# Fitting an antibody to a winged helix-turn-helix domain

How can one binder cover a surface that mixes greasy patches, charges and exposed backbone? Nonpolar groups benefit from burial, while polar groups need new partners when they lose their water. This site, on a winged helix-turn-helix domain-containing protein from Gammaproteobacteria, presents both across helices, strands and loops. Nothing here has been made or assayed, and all structures and binding effects are predictions.

Target: MTEPLPTSAKAQRERLFAYLLAHHQINTADCRSKLDILHPPARVLELRRQGHRIYTHWETIDTGKAKHRIGRYVLFSEGGE

Starting antibody Fv: VH: QVQLVQSGAEVKKPGSSVKVSCKASGYDARKSVWHWVRQAPGQGLEWIGYILFIIRLTEYNQNFKDKATITADESTNTAYMELSSLRSEDTAFYFCARFTTESRYWGQGTTVTVSS VL: DIQLTQSPSSLSASVGDRVTMSCKSSQSLSLVNKFLTPLAWYQQKPGKAPKLLIYWASNLQSGVPSRFSGSGSGTDFTLTISSLQPEDIATYYCHQYSGKYTFGGGTKLEIK

Predicted starting complex, target first:
Amino acid sequence: MTEPLPTSAKAQRERLFAYLLAHHQINTADCRSKLDILHPPARVLELRRQGHRIYTHWETIDTGKAKHRIGRYVLFSEGGE
Amino acid sequence: QVQLVQSGAEVKKPGSSVKVSCKASGYDARKSVWHWVRQAPGQGLEWIGYILFIIRLTEYNQNFKDKATITADESTNTAYMELSSLRSEDTAFYFCARFTTESRYWGQGTTVTVSS
Amino acid sequence: DIQLTQSPSSLSASVGDRVTMSCKSSQSLSLVNKFLTPLAWYQQKPGKAPKLLIYWASNLQSGVPSRFSGSGSGTDFTLTISSLQPEDIATYYCHQYSGKYTFGGGTKLEIK
């Protein structure tokens, strides 16, 4: 029951936007692991250009060995006039 | 204008199954999250689960994980919810709904009655 | 698993009264702990689908009368009707959408 995920930027944006509609937020690690998006900030920028209001919150992840700064994206409202 | 039209009322016996449909018009279903919600007589609202059409992603309330199956047919812009192994406590009014961040669109509801 | 507890379960008031009702969450609802609160309020009349009144805890949905307002954050939320009208007879539900979706048990509002 596993289909390959398309790799185009358009396909990645569609997956990201659909996920944000359902879950309202996602961090960059989950963009990679759940949606197969290697460069989430680029896809988010493109979605913002389409008129969607997406906020970035920076969070610190402590892996026990180091602290890492990771983005969390929150969909406040969709554009689409 | 977005409209969600559900299939008609169902009367079922315990142990059987039912499949409720929800056809959308006036909107691109791929850009929406489709939810199913039920309401037993005199009771509150209970979320069952959703499907994202574009990637066929489903999520379920844990209480419905082995009871409900949500599917979709993109070519007909229709979502389906199937309930299996029906019991009398499954008697309820079932809504499909399209949620966005700022909008909630609801179907007219479908009554499912389970009686011995 | 987030539970929403609404109180009172029923409420009776007169036209023109200020009406308040409560929704309490078992866990804080703030996304990223401060900016957005994924809590909605619905009005439902018998035999009808719920109607969205308030989203993001305090944002009034388009077309909803300004006498409705939402407030609160974290775990404690309030829906207020500033001057009750006869058409406001309904059951009101809170709803959280910060992951899994949960509805409160409802507050039934009646006019004396």
């Amino acid at each position: 029951m596993t289909e390959p995920l398309p790799t185009s930027a358009k396909a990645q944006r569609e997956r990201l936007f659909a996920y944000l509609l359902a879950h309202h937020q996602i961090n960059t690690a989950d963009c990679r692991s759940k949606l197969d998006i290697l460069h989430p900030p680029a896809r988010v920028l493109e979605l913002r250009r389409q008129g969607h209001r997406i906020y970035t919150h920076w969070e610190t992840i402590d892996t026990g060995k180091a602290k890492h700064r990771i983005g969390r994206y929150v969909l406040f409202s969709e554009g689409g006039e | 204008q977005v409209q969600l039209v559900q299939s008609g009322a169902e009367v079922k016996k315990p142990g059987s199954s039912v499949k409720v449909s929800c056809k959308a018009s006036g909107y691109d279903a791929r850009k929406s999250v489709w939810h199913w919600v039920r309401q037993a007589p005199g009771q509150g609202l209970e979320w069952i689960g959703y499907i994202l059409f574009i990637i066929r992603l489903t999520e379920y309330n844990q209480n419905f994980k082995d009871k409900a199956t949500i599917t979709a047919d993109e070519s007909t812009n229709t979502a389906y919810m199937e309930l299996s192994s029906l019991r009398s406590e499954d008697t309820a009014f079932y809504f499909c709904a399209r949620f966005t961040t700022e909008s909630r669109y609801w179907g007219q509801g479908t009554t499912v009655t389970v009686s011995s | 698993d987030i539970q929403l507890t609404q109180s009172p379960s029923s409420l009776s008031a007169s036209v023109g009264d200020r009406v308040t009702m409560s929704c309490k969450s078992s866990q804080s609802l703030s996304l990223v702990n401060k900016f957005l609160t994924p809590l909605a309020w619905y009005q439902q009349k018998p035999g009808k689908a719920p109607k969205l009144l308030i989203y993001w805890a305090s944002n009034l949905q388009s077309g909803v009368p300004s006498r409705f307002s939402g407030s609160g954050s974290g775990t404690d939320f309030t829906l207020t009707i500033s001057s009750l009208q006869p058409e406001d007879i309904a059951t009101y539900y809170c709803h959280q959408y910060s992951g899994k979706y949960t509805f409160g048990g409802g507050t039934k509002l009646e006019i004396k």

Numbering is sequential along each chain. Every mutant is built from and compared with the working design, the best so far, which stays unchanged unless a mutant beats it.

## The CDR3 loops and their neighbors

Problem: Good or bad for binding: heavy-chain S32T/T100D with light-chain Y97F/Y101I?

Solution: Predicted to be bad. The mutant has no reliable placement on the target. Originally, heavy-chain T100 hydrogen-bonds to target E78, which aspartate could repel, and light-chain Y101 hydrogen-bonds to target A22 and H24, which isoleucine's side chain cannot do. No single replacement can be blamed.

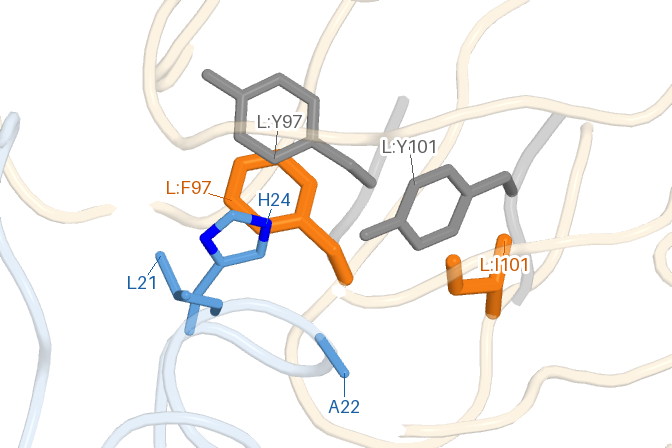
Light-chain Y97F/Y101I near target L21, A22 and H24, with old side chains gray, new ones orange and target residues blue. In every panel, a dashed line is a polar contact in that particular model; only those that persist from model to model count as bonds in the text.

Problem: Does heavy-chain K31R/E102F with light-chain V32I/F35I confer improved recognition of the target?

Solution: No; predicted recognition is about the same. Heavy-chain R31 reaches target E14, heavy-chain F102 adds target E78, and light-chain I32 adds target V74. However, light-chain position 35 lets go of target Y55, and heavy-chain T101 of target L75. Gains and losses may cancel.

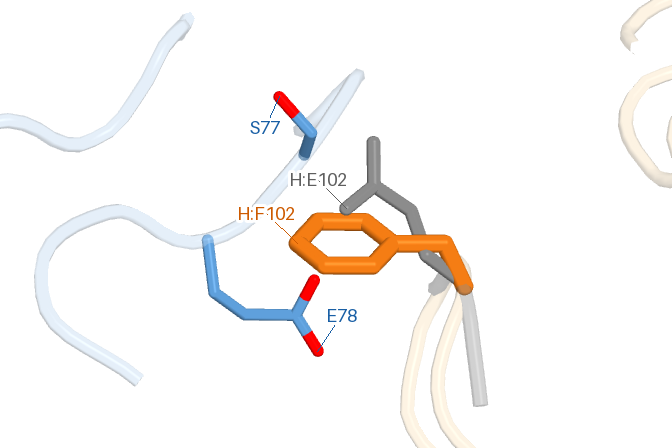
Heavy-chain E102F beside target S77 and E78.

Problem: Would heavy-chain Y50P with light-chain Y101F be a step backward?

Solution: Yes, predicted binding worsens greatly, and no dependable pose emerges. Heavy-chain Y50 normally rests against target A22 and hydrogen-bonds to H23, while light-chain Y101 bonds to target A22 and H24. Both hydroxyls disappear, and proline may also distort the base of heavy-chain CDR2.

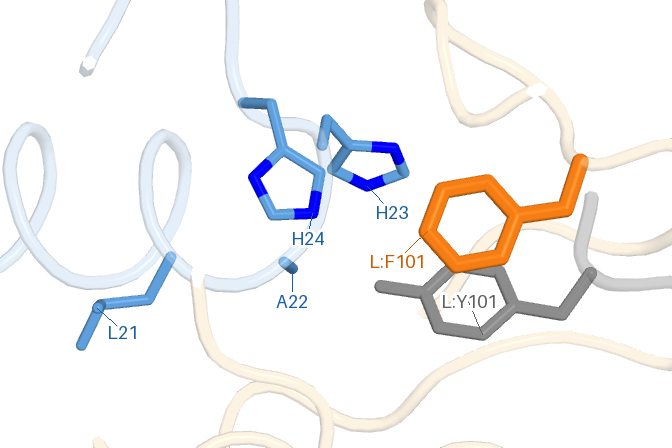
Light-chain Y101F near target L21, A22, H23 and H24.

Problem: True or false: heavy-chain E102Q with light-chain L36F would cost the binder some binding.

Solution: False; it is predicted to gain. Light-chain L36 meets only target F76, whereas phenylalanine spans Y55, V74 and F76, taking over Y55 from light-chain F35. A broad ring plausibly suits this nonpolar strand surface. Heavy-chain Q102 sheds a negative charge near target E78 and hydrogen-bonds to its backbone. Both replacements enter the working design.

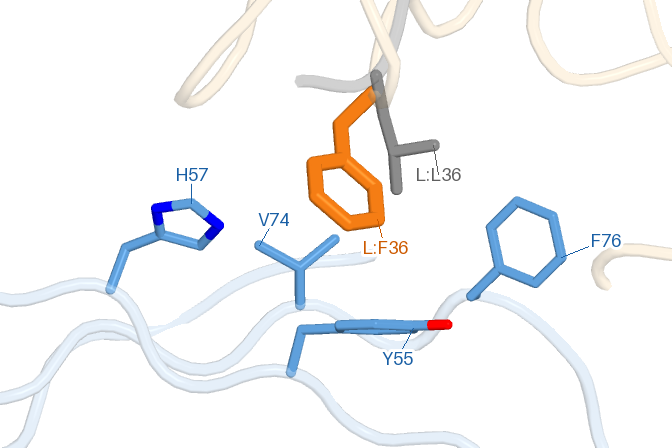
Light-chain L36F among target Y55, H57, V74 and F76.

Problem: Can I choose heavy-chain V33I/Q102R with light-chain L31S/F36D without worrying about losing binding?

Solution: No, predicted binding drops sharply, and the pose becomes uncertain. Aspartate puts a charge where light-chain F36 covers target Y55, V74 and F76, a likely penalty. The other replacements disturb positions touching target A22, Q25, S77 and E78, so the cause may be shared.

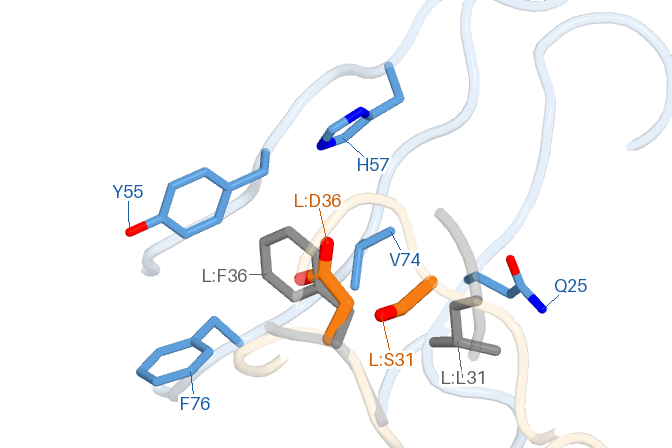
Light-chain F36D/L31S laid onto the earlier pose, with target Q25, Y55, H57, V74 and F76.

## The target's helices and strands

Problem: Good or bad for binding: heavy-chain I55L/L57E?

Solution: Good, in the prediction. Heavy-chain L55 keeps isoleucine's contacts with target R15 and L35 and adds Y19. Heavy-chain position 57 trades its contact with target Y19 for a hydrogen bond to H23. Although heavy-chain Y50 and L52 lose some contact, the pair seems to match a nonpolar patch and its polar edge better. Both are carried forward.

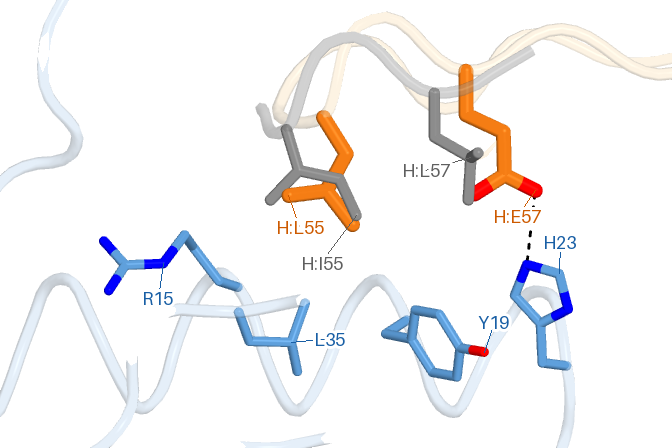
Heavy-chain I55L/L57E against target R15, Y19, H23 and L35.

Problem: Does heavy-chain R98M/S103D with light-chain F36N/Y101R confer improved recognition?

Solution: No, modelled recognition worsens. Heavy-chain M98 gives up arginine's salt bridge to target E81, and heavy-chain D103 brings a like charge close to that glutamate. Light-chain N36 bonds to the backbone of target L75 but abandons Y55, while light-chain R101 holds only target A22. Charge mismatch and reduced nonpolar cover probably outweigh the new contacts.

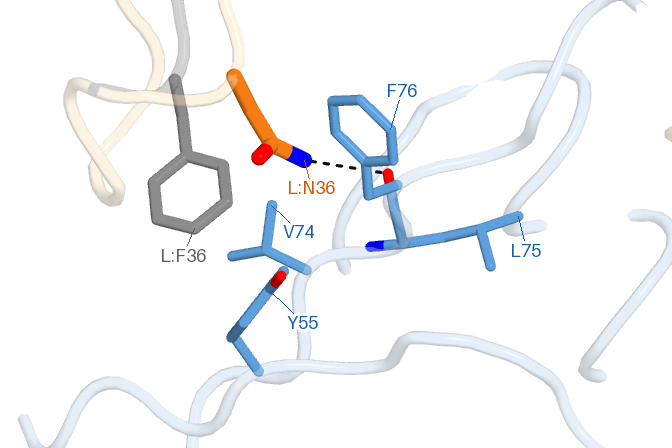
Light-chain F36N beside target Y55, V74, L75 and F76.

Problem: Would heavy-chain L55T with light-chain V32T be a step backward?

Solution: Yes, predicted binding worsens. Heavy-chain T55 no longer holds target R15, Y19 or L35. Light-chain T32 keeps target H57 but loses R72 and V74. Threonine appears too short or polar at one or both sites.

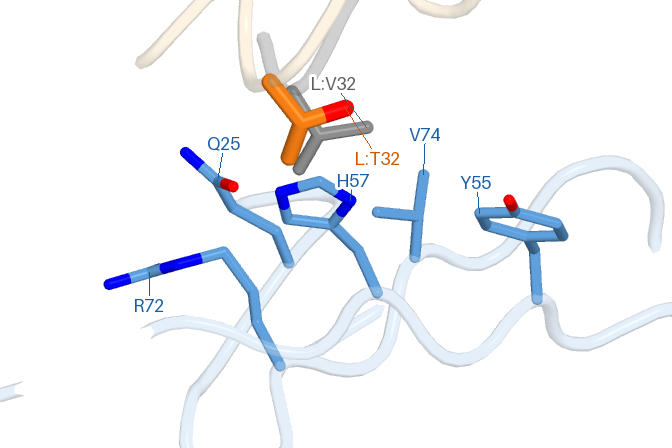
Light-chain V32T near target Q25, Y55, H57, R72 and V74.

Problem: True or false: heavy-chain K31L/S103Y with light-chain F35R/Y97S would cost some binding.

Solution: False; computed binding improves. Heavy-chain L31 stays against target E14, giving up a salt bridge but escaping repulsion from target K10. Light-chain S97 adds a side-chain hydrogen bond to target H24, and its small size may make room for light-chain L31 and P38, which now touch that histidine as light-chain Y101 loses its bond there. Heavy-chain Y103 only grazes target E78, and light-chain R35 sits near the like charge of target R53. All four are kept, with individual contributions unresolved.

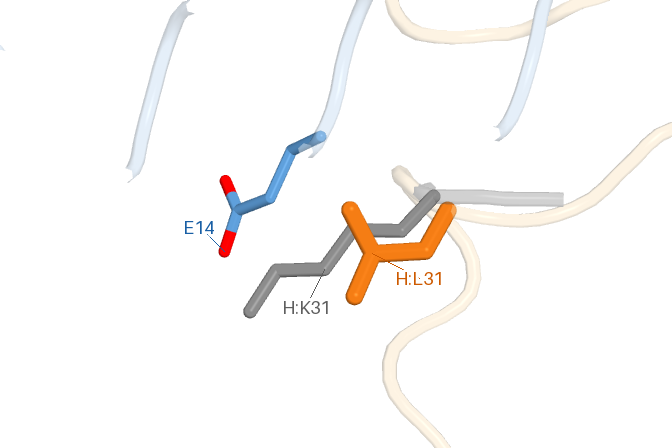
Heavy-chain K31L beside target E14.

## Heavy-chain CDR1 and CDR2 at the helical face

Problem: Can I choose heavy-chain I54H/L55K without worrying about losing binding?

Solution: No, a large drop is predicted, along with a different pose. The original pair covers target E14, R15, Y19 and L35, whereas the new pair merely brushes E14, A18 and L21. Polar side chains probably suit this patch poorly, especially lysine near target R15.

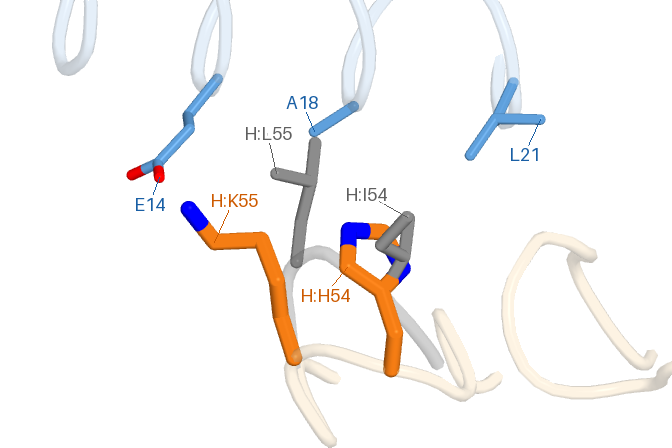
Heavy-chain L55K/I54H with target E14, A18 and L21, the old binder laid onto the new pose.

Problem: Good or bad for binding: heavy-chain L52P with light-chain L31Q?

Solution: Predicted to be very bad. Heavy-chain P52 hardly reaches target A18, which leucine covers, and the heavy chain also loses contacts with target E14, H23 and L35. This suggests that proline reshapes CDR2. Light-chain Q31 gains a hydrogen bond to target R72 but leaves H24.

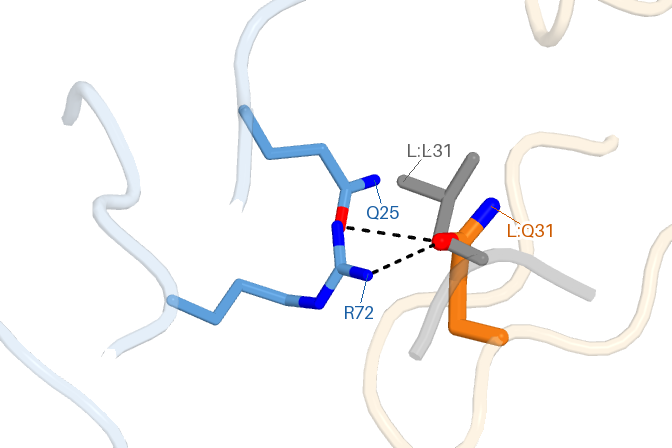
Light-chain L31Q with target Q25 and R72, the old binder laid onto the new pose.

Problem: Does heavy-chain L55I/Y103N confer improved recognition?

Solution: No; computed recognition hardly changes. Isoleucine covers target R15, Y19 and L35 as leucine does, suggesting that either branched hydrocarbon serves. Heavy-chain position 103 remains marginal beside target E78, and heavy-chain Q102 loses a bond to that residue's backbone with little apparent cost.

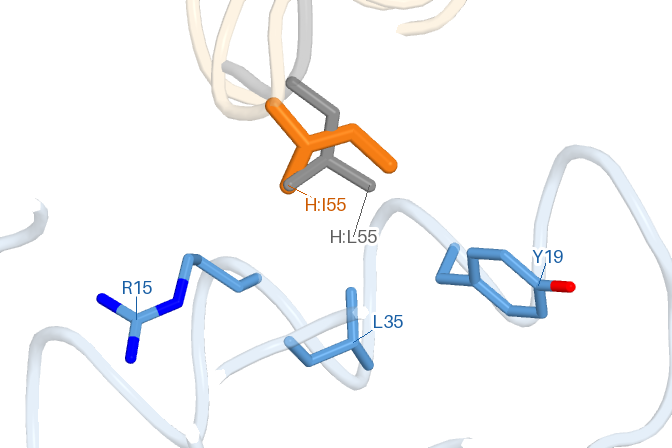
Heavy-chain L55I against target R15, Y19 and L35.

Problem: Would heavy-chain L52K with light-chain N59R be a step backward?

Solution: Yes, a large one in the prediction, with no trustworthy pose. Lysine introduces a charge where heavy-chain L52 lies against the methyl group of target A18. Light-chain N59 only skims target F76, making the lysine the likelier cause, though it is not tried alone.

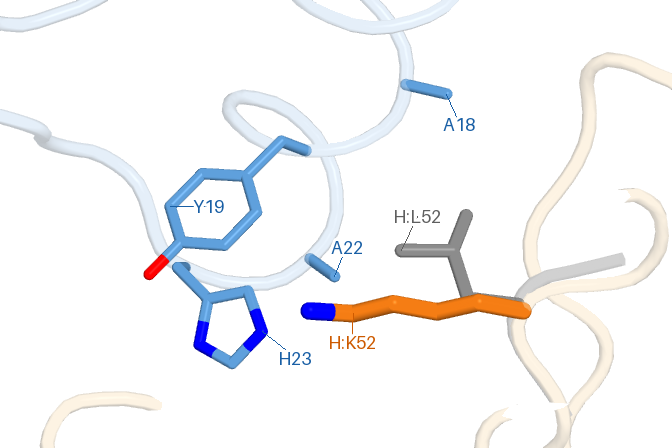
Heavy-chain L52K laid onto the earlier pose, with target A18, Y19, A22 and H23.

Problem: True or false: heavy-chain S32Y/V33P would cost some binding.

Solution: False; a gain is predicted. Heavy-chain S32 has no lasting target contact, but tyrosine reaches target F17 and L21. Heavy-chain P33 preserves valine's contacts with target L21 and A22 and may stiffen the loop. The added nonpolar cover plausibly outweighs hydrogen bonds lost from heavy-chain Y50 and Q102. Both replacements join the working design.

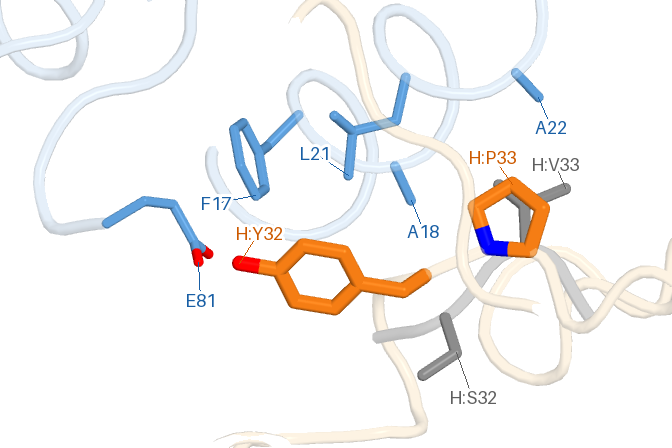
Heavy-chain V33P/S32Y near target F17, A18, L21, A22 and E81.

## Around target H24 and E78

Problem: Can I choose heavy-chain F99L/T101V without worrying about losing binding?

Solution: Yes, predicted binding holds steady. Heavy-chain position 99 has no stable target contact either way. Heavy-chain V101 touches target H24 in place of threonine's contacts and hydrogen bonds along target L75 to E78. The contacts do not explain why this costs so little.

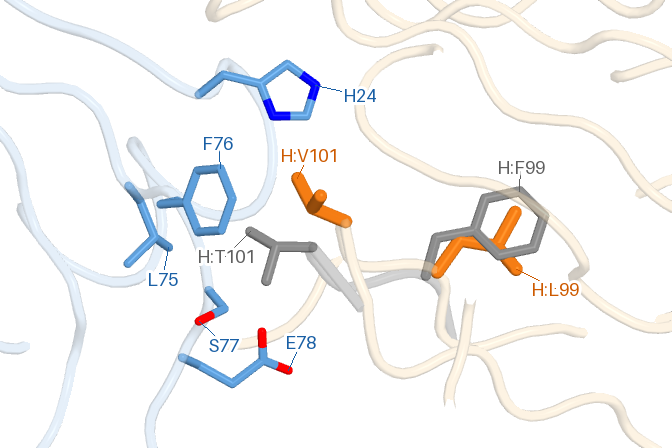
Heavy-chain T101V/F99L with target H24, L75, F76, S77 and E78.

Problem: Good or bad for binding: light-chain K100L/Y101H?

Solution: Neither, in the prediction. Light-chain position 100 stays out of contact, and light-chain H101 drops tyrosine's hydrogen bond to the backbone of target A22. That bond seems dispensable in this design.

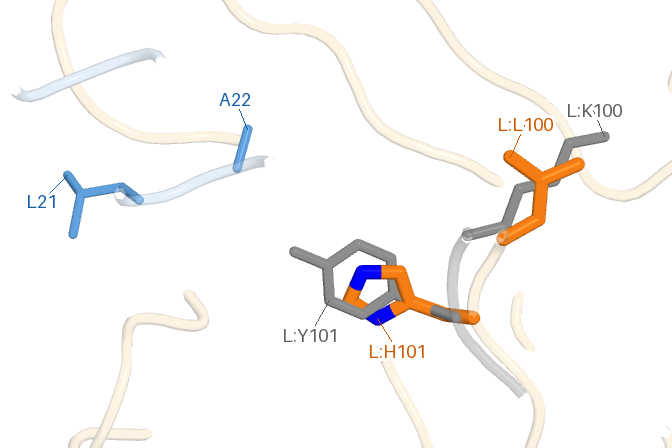
Light-chain Y101H/K100L near target L21 and A22.

Problem: Does heavy-chain Y50W with light-chain P38R confer improved recognition?

Solution: No, predicted recognition worsens. Tryptophan meets target A22 and H23 more fully than tyrosine, and arginine keeps proline's contact with target H24. Yet heavy-chain T101 loses target S77 and its bonds to E78. The bulkier pair may shift neighboring loops, though similar losses at that threonine are tolerated in the F99L/T101V mutant.

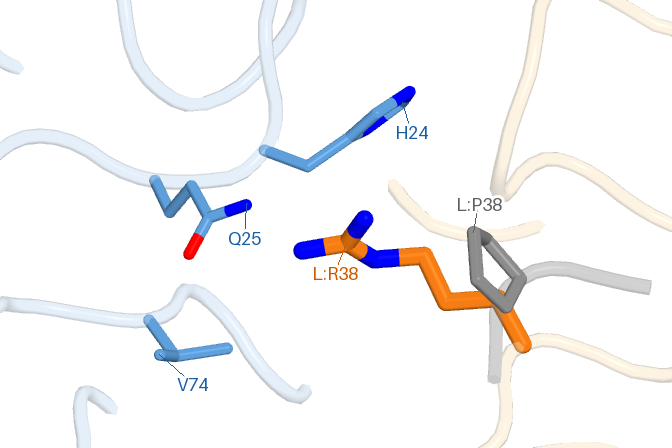
Light-chain P38R beside target H24, Q25 and V74.

Problem: Would heavy-chain T101V with light-chain K34P be a step backward?

Solution: No, the prediction is more like standing still. Valine here keeps threonine's contacts with target L75, F76 and S77 and its backbone bond to E78. The hydroxyl's bonds vanish, but heavy-chain Q102 bonds to target E78, perhaps compensating. Light-chain position 34 remains away from the target.

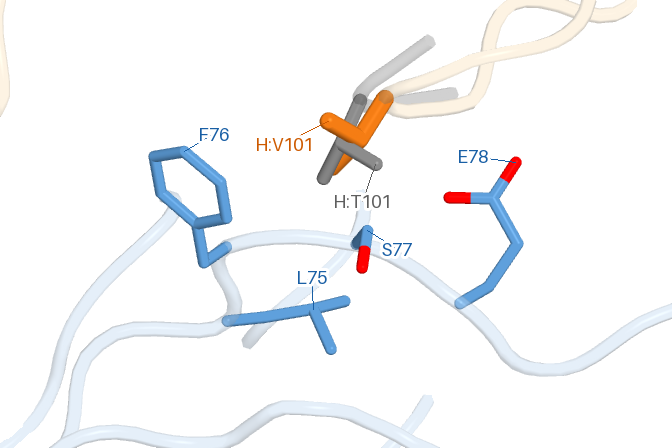
Heavy-chain T101V along target L75, F76, S77 and E78.

## What the target wants

The best design carries heavy-chain K31L/S32Y/V33P/I55L/L57E/E102Q/S103Y and light-chain F35R/L36F/Y97S. It has a confidently modelled interface and is predicted to bind far better than the start.

Final design: VH: QVQLVQSGAEVKKPGSSVKVSCKASGYDARLYPWHWVRQAPGQGLEWIGYILFILRETEYNQNFKDKATITADESTNTAYMELSSLRSEDTAFYFCARFTTQYRYWGQGTTVTVSS VL: DIQLTQSPSSLSASVGDRVTMSCKSSQSLSLVNKRFTPLAWYQQKPGKAPKLLIYWASNLQSGVPSRFSGSGSGTDFTLTISSLQPEDIATYYCHQSSGKYTFGGGTKLEIK

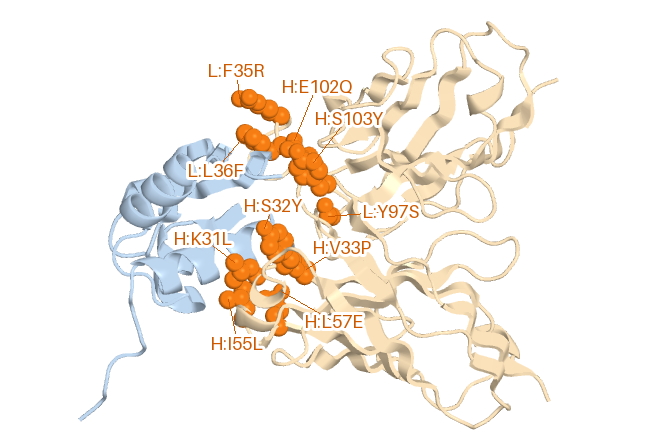
The final complex, with the target pale blue, the binder pale orange and side chains that differ from the start as orange spheres.

Because replacements come in groups, preferences at single positions are inferences. The predictions favor nonpolar cover on two surfaces. On the helical face, heavy-chain Y32 and P33 cover target F17, L21 and A22, heavy-chain L52 and I54 meet target A18 and E14, and leucine or isoleucine at heavy-chain 55 spans target R15, Y19 and L35. On the strands, light-chain F36 covers target Y55, V74 and F76, with valine or isoleucine at light-chain 32 beside target H57.

Around these patches, the predictions favor matched polar partners: light-chain S97 for target H24, heavy-chain E57 for target H23, heavy-chain T100 for target E78 and heavy-chain R98 for target E81. Heavy-chain 101 accepts threonine or valine.

They disfavor charged or small polar side chains at heavy-chain 52 and 55 and light-chain 36, new acidic groups near target E78 and E81, proline at heavy-chain 50 or 52, and added bulk at heavy-chain 50 and light-chain 38 together.